Student: The target is the intracellular proteinase inhibitor BsuPI domain-containing protein from Marinococcus.

Target sequence: MAVKKWLAAVIACFCIFPAGCGSEQAEESSPGTLEASMEENTWTLSGTLDTENNTWHLEFENTGNEEMKLNFQDGQEAEVIVKKEDDSETVYVYSEGKVFTQAEKSVEVSPGNKRRWDGELDADLLDPENSYQAEFQMLAENLDSPVLDTSKNP

Starting minibinder: SIAFKLYGKKEKIMKIIDKLKPYDVRLNFEPIKEDPGRAIIIIEIKNEEDYEMLARVMELLKEFMQ

This is the structural model for those sequences.
Amino acid sequence: MAVKKWLAAVIACFCIFPAGCGSEQAEESSPGTLEASMEENTWTLSGTLDTENNTWHLEFENTGNEEMKLNFQDGQEAEVIVKKEDDSETVYVYSEGKVFTQAEKSVEVSPGNKRRWDGELDADLLDPENSYQAEFQMLAENLDSPVLDTSKNP
Amino acid sequence: SIAFKLYGKKEKIMKIIDKLKPYDVRLNFEPIKEDPGRAIIIIEIKNEEDYEMLARVMELLKEFMQ
């Protein structure tokens, strides 16, 4: 009889209902932290937007045993874009109003070492009543310029 | 030569283009298809030894960063 299968499916759905409460941490729109990360065999990339302090950081770590190069096509090493979740309106772009040299450069990161980028948003850019999402990009072309997106399961 | 990349609102980019007209610089304007209200400009200064022009251009770049 199919009734037993339906009851098991309903119970399985409710068994994840504490996990639904866990999404509050991942979906905090105002007084929390938005995070995304990526783990590769020999490196990690993690990004954080703190909507209470209006700060962000992006961190690359060499988790391998050999030197790693980060090859940038110009003086811009990172990009950060913050959007309203409900209508995708862009409220912050890190590179906006900045000037970068147009010269290729390479940075070496030793095993176990990190490279970090940080920034601040103007105090009034983020409205506590809105939900936001952030995209972080490390512009290292030799690693295919990886992107982190806090709205997609990082 | 020395070159700079600027990103911003198209109207702000067009203003700096206009202010750069008196100077011997090369300009490459790049519209952004996904965001037509914004654009990129690359400013190339071929004569790096023209320090007076460099100082004037750097003041315009400083104004842009405000």

Tutor: All structures and effects on binding here are computed from a model's assessment of the interface, not measured.

Student: The first step mutates the binder with Y7W and K9R. What happens?

Tutor: The pair is computed to be strongly unfavorable. On the binder's first strand, Y7 lies against target V93, S95 and E96 and forms a backbone hydrogen bond with G97, while K9 only grazes E96. The variant cannot be placed reliably. Tryptophan may be too bulky here, but the mutations aren't tested separately.

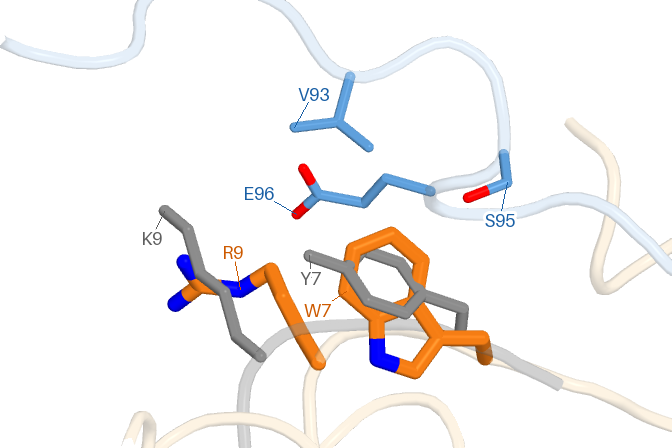
Y7W and K9R near target V93, S95 and E96, with old side chains gray, new ones orange and target residues blue. These views use one predicted model apiece and draw its polar contacts as dashes; only those that persist from model to model count as bonds in the text.

Student: What about F4H, Y7N, G8S and L61K?

Tutor: That variant is predicted to bind far more weakly, with no dependable pose. Binder F4 and the second helix's L61 both rest on target V99, and F4 also meets T101. Polar replacements plausibly suit that greasy valine poorly, though losing the Y7 ring or the flexibility of G8 could also matter.

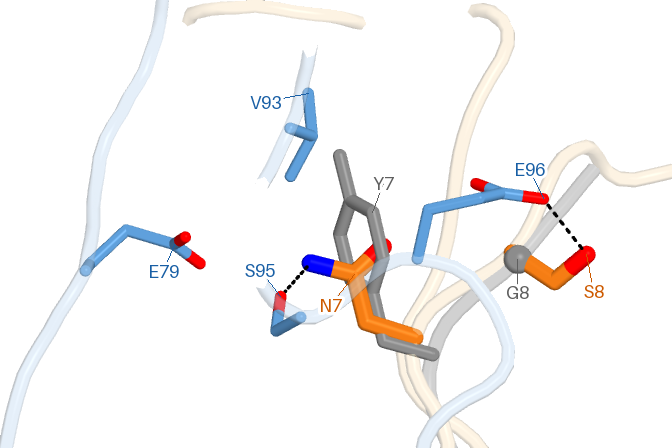
Y7N and G8S beside target V93, S95 and E96.

Student: And I16T alone?

Tutor: Predicted binding is essentially unchanged. Neither isoleucine nor threonine at this position in the binder's first helix keeps contact with the target. We stay with the starting design.

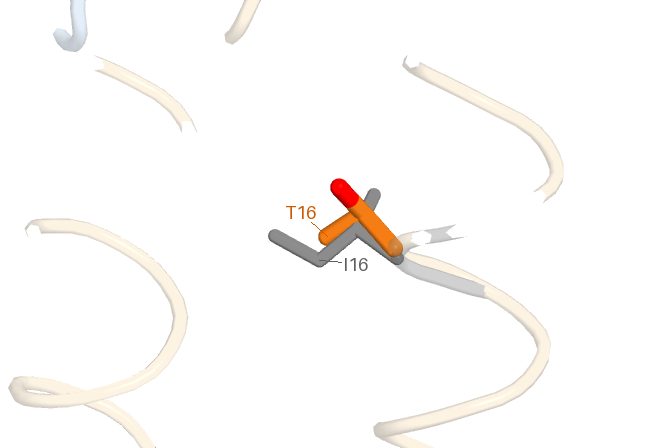
I16T, with no target residue close enough to draw.

Student: How do K5L, L6F, I42V and L61F fare?

Tutor: They are expected to reduce affinity sharply, and the binder's placement becomes uncertain. Its K5 normally forms a salt bridge with target D74 and a hydrogen bond with Q76, neither of which a leucine side chain can make. The phenylalanines might also crowd target V99, and valine shortens the side chain touching Q102.

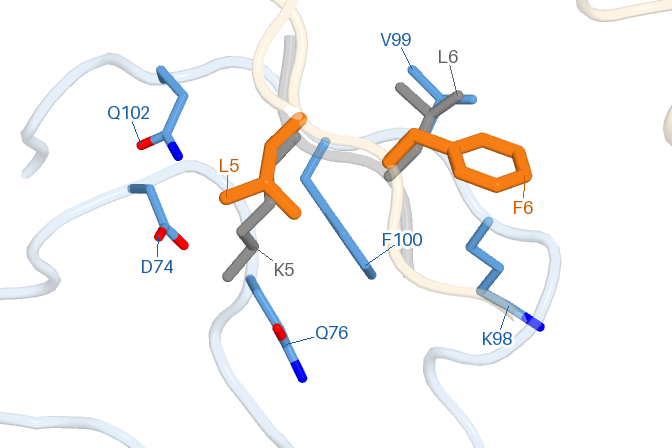
K5L and L6F overlaid on the earlier pose, near target D74, Q76, V99 and F100.

Student: What comes of Y7M with L61P?

Tutor: This pair is computed to be favorable and becomes the best design so far. Binder M7 keeps tyrosine's contacts with target V93, S95, E96 and G97, while P61 loses leucine's contact with V99. The pose shifts, with binder L6 reaching target G97 as F64 leaves it. Flexible methionine may fit the surface more easily, but either mutation could be responsible.

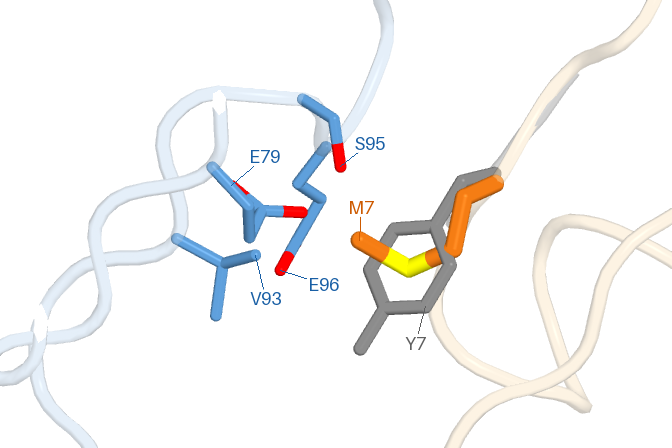
Y7M against target V93, S95 and E96.

Student: Building on that, what do A3P, K5Q, L6Q and M7Q do?

Tutor: Binding is predicted to be much weaker, with no trustworthy pose. Binder residues 3, 5 and 7 form backbone hydrogen bonds with target Q102, F100 and G97, pairing the two strands. Proline lacks the amide hydrogen used in such pairing, and the glutamines remove a positive charge and hydrophobic surface. Any of these could contribute.

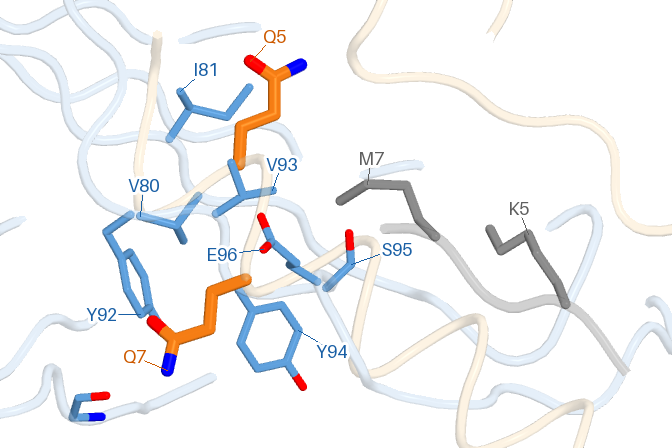
K5Q and M7Q overlaid on the earlier pose, with target residues including V93, S95 and E96.

Student: Suppose we take A3S, M7Y, I42T and K62E.

Tutor: The combination is computed to be very unfavorable. The pose shifts, and the restored binder Y7 misses target S95. Binder S3 keeps its backbone bond to target Q102, T42 adds a hydrogen bond to that same residue, and position 62 stays off the interface. An added hydrogen bond evidently doesn't guarantee a better prediction.

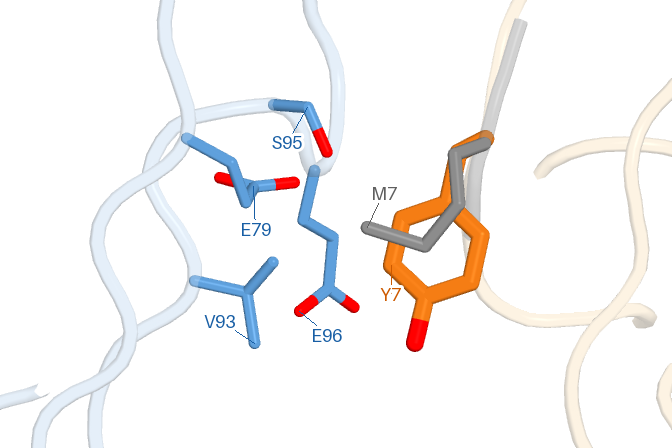
M7Y beside target V93, S95 and E96.

Student: What about L6A and E63Q?

Tutor: They are expected to reduce affinity. Binder A6 still touches target V99 but no longer G97, and position 63 has no lasting contact either way. In the shifted pose, the binder gains backbone bonds to target K98 and E96, but its M7 loses packing against V93 and E96. Leucine's bulk may help seat the strand.

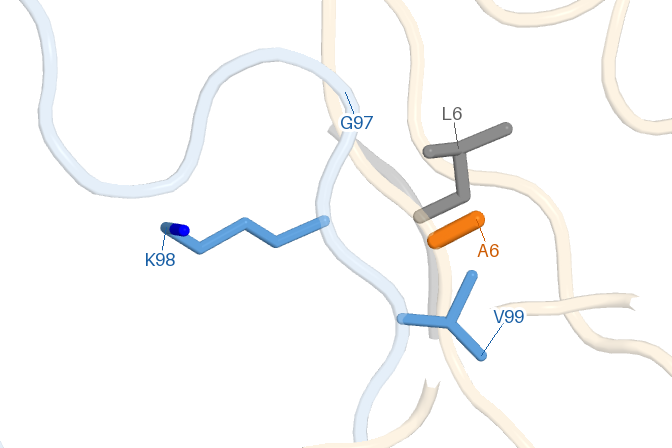
L6A next to target G97, K98 and V99.

Student: And F4N, R38L, F64V and M65F?

Tutor: A large loss of affinity is predicted, and no reliable pose emerges. Leucine cannot keep the salt bridge from R38, on the binder's third strand, to target E96. Binder F4 and F64 also lose the rings that covered target V99, while M65 had no persistent contact. The causes can't be separated.

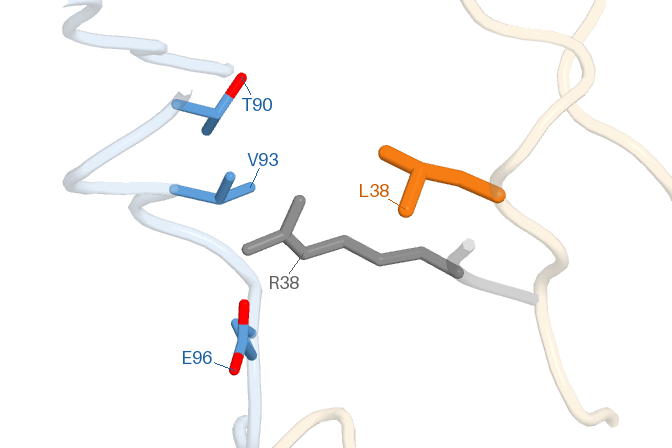
R38L overlaid on the earlier pose, near target T90, V93 and E96.

Student: What does Y51P do?

Tutor: This variant is predicted to bind far more tightly, making it the best design so far. Neither residue at this second-helix position maintains a target contact. Elsewhere, binder P61 gains target V99 and F64 regains G97, while L6 leaves V99. Proline may adjust how the helix sits, though the contacts don't fully explain so large a gain.

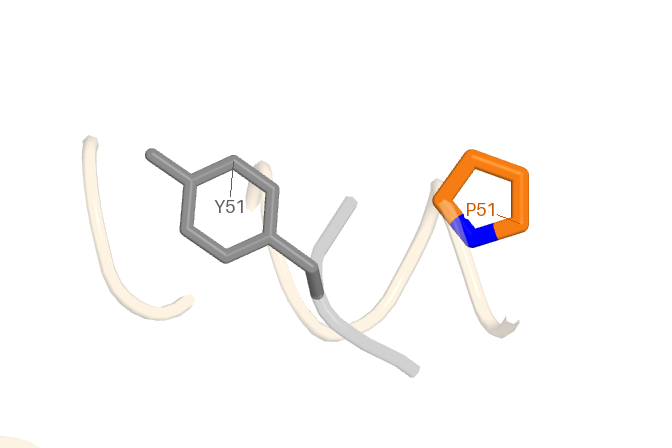
Y51P, with no target residue within drawing range.

Student: With P51 kept, how about L6W, M7H, R38I and I42L?

Tutor: These are computed to be highly unfavorable, leaving the pose unresolved. Isoleucine removes the binder's positive charge facing target E96, and tryptophan may overfill the space by G97 and K98. The binder side chains meeting target V93 and Q102 change too, so no single culprit stands out.

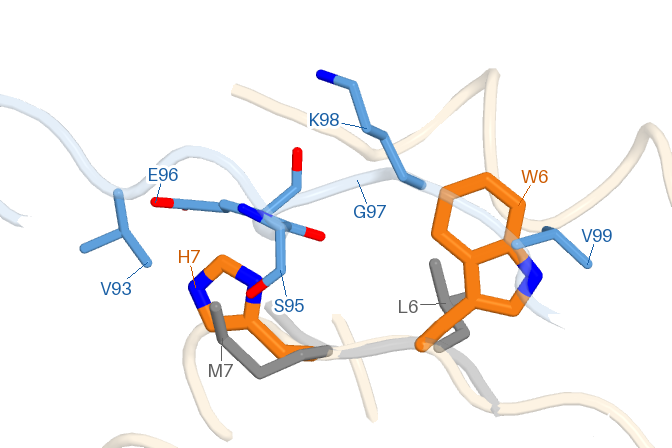
M7H and L6W overlaid on the earlier pose, along target residues V93 and S95 to V99.

Student: And I43V by itself?

Tutor: It is expected to reduce affinity greatly. This third-strand binder position has no consistent target contact before or after. Yet binder L6 loses target G97 and K98, and F64 loses G97, although M65 reaches G97 and K5 reaches Q102. Removing one methyl group may alter the internal packing that positions these side chains.

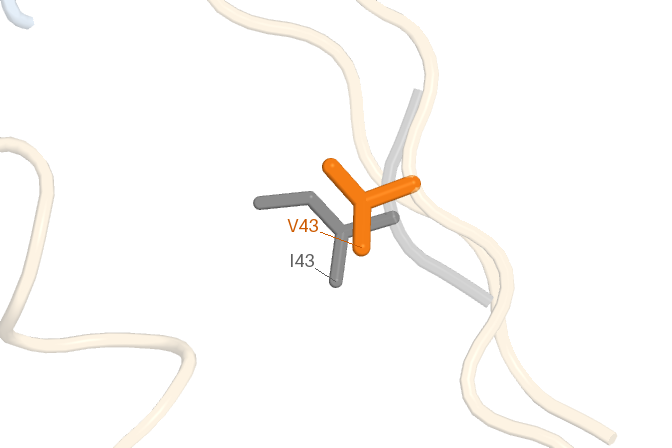
I43V, with no target residue near enough to show.

Student: What follows from K5E, G8Y, P61T and F64Y?

Tutor: Much weaker binding is predicted, without a credible pose. Binder E5 would put a negative charge beside target D74, replacing attraction with repulsion. Position 8 also gains a bulky ring near target E96, and positions 61 and 64 gain hydroxyls near G97. The charge reversal is a plausible cause, but it isn't isolated.

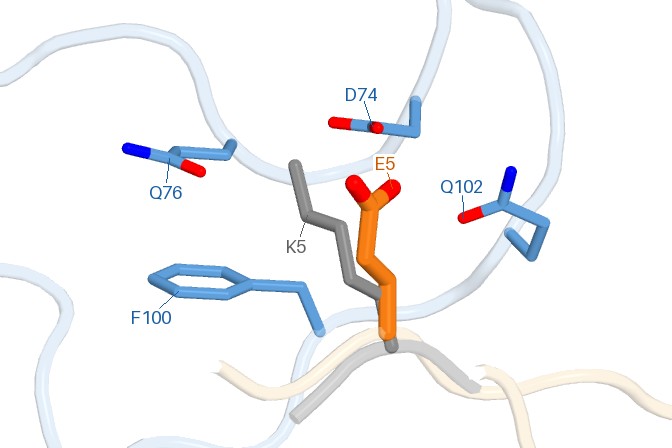
K5E overlaid on the earlier pose, facing target D74, Q76, F100 and Q102.

Student: How does F64S compare?

Tutor: It is computed to be unfavorable. The binder's F64 ring lies over target G97, whose lack of a side chain leaves the backbone open to packing. Small, polar serine loses that contact. Binder M65 moves against G97 but apparently doesn't compensate.

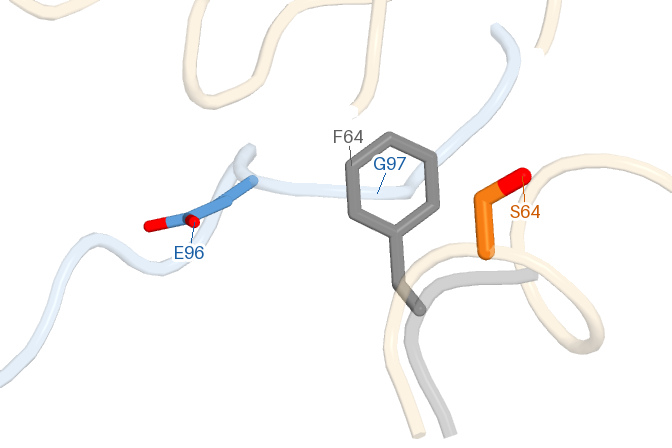
F64S near target E96 and G97.

Student: What about R38E?

Tutor: Affinity is expected to fall steeply. The binder's salt bridge with target E96 gives way to two negative charges close together. Its M7 also loses target V93, while F4 gains F100 and L6 gains V99. Since this mutation stands alone, it is good evidence that the model prefers positive to negative charge here.

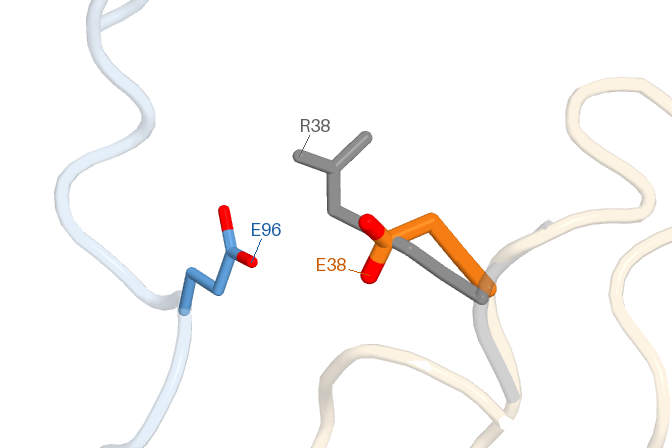
R38E opposite target E96.

Student: And I41G?

Tutor: That is predicted to bind far more weakly. Binder position 41 stays clear of the target, but L6 loses target K98 and M7 loses V93 and E96, despite a new backbone bond from K9 to E96. In this background, removing a third-strand side chain may loosen support for the binding strand.

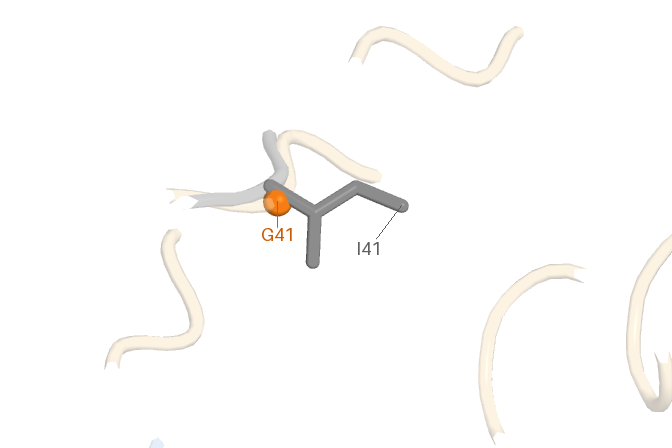
I41G, with no target residue close enough to appear.

Student: What happens with A3S and M7V?

Tutor: The pair is expected to reduce affinity. Binder S3 preserves alanine's contacts with target Q102. Binder V7 keeps target S95 and the backbone bond to G97, but no longer reaches V93 or E96. Binder R38 picks up V93 and K9 bonds to E96, yet valine's shorter reach may still be costly. A contribution from serine can't be excluded.

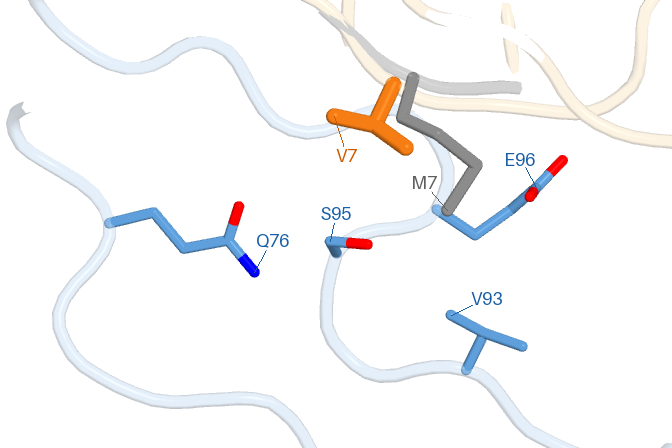
M7V among target Q76, V93, S95 and E96.

Student: How about P61N?

Tutor: It is computed to be markedly unfavorable. Binder P61 sits against target G97 and V99. Asparagine still touches V99 and hydrogen-bonds to the G97 backbone, while binder L6 loses target K98. The new bond may not repay the cost of pulling a polar amide out of water beside a valine.

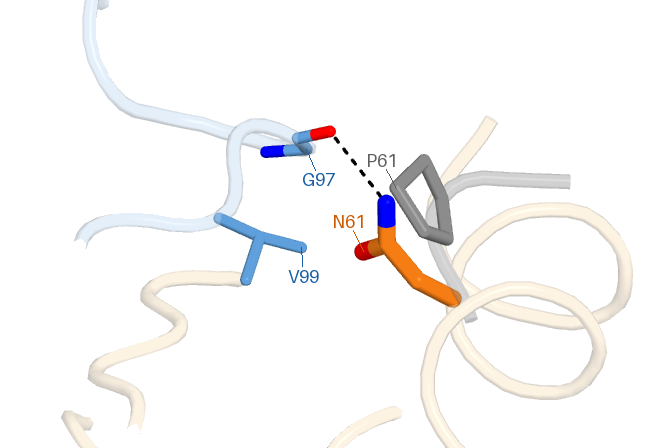
P61N beside target G97 and V99.

Student: And K12R, I41G, I43V and P61L together?

Tutor: This variant is predicted to bind more tightly and becomes the best design so far. Binder K12 had no stable contact, but R12 reaches from the first helix to form a salt bridge with target E96. Binder L61 only brushes target V99, giving up G97, and positions 41 and 43 remain off the interface. Binder M7 trades target V93 for F100 and a backbone bond to K98, while L6 moves from G97 and K98 to V99.

I41G and I43V were each strongly unfavorable alone, so their effects seem to depend on context. The new salt bridge may help, but no variant isolates it.

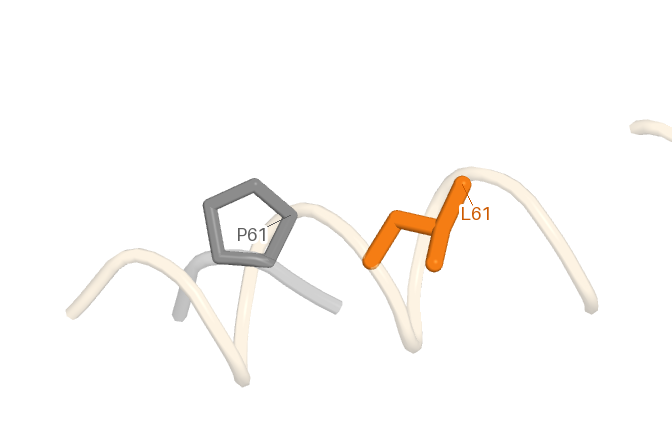
P61L, with no target residue close enough to be included.

Student: Which design is best overall?

Tutor: That one, which is predicted to bind far more tightly than the start and has a confidently modelled interface. It carries Y7M, K12R, I41G, I43V and Y51P, with position 61 back to leucine.

Its sequence is: SIAFKLMGKKERIMKIIDKLKPYDVRLNFEPIKEDPGRAIGIVEIKNEEDPEMLARVMELLKEFMQ

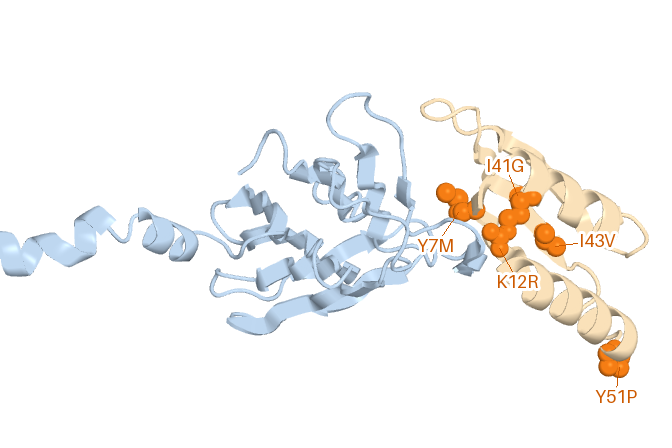
The whole final complex, with the target pale blue, the binder pale orange and side chains that differ from the start as orange spheres.

Student: So what does this target want from a binder?

Tutor: The predictions favor a strand that pairs with the target's, using the backbone of binder A3, K5 and M7 against target Q102, F100, K98 and G97. They favor positive side chains opposite the target's acids: K5 for D74, and R38, perhaps helped by R12, for E96. Around target V99 they favor hydrophobic cover from binder F4, L6, F64 and M65, with long, flexible methionine at position 7. Proline at 51 helps, apparently indirectly.

They argue against negative charge facing those acids, serine at 64 and asparagine at 61, and less directly against proline or tryptophan in the pairing strand. Trimming binder positions 41 or 43 is risky alone and was favored only within a combination.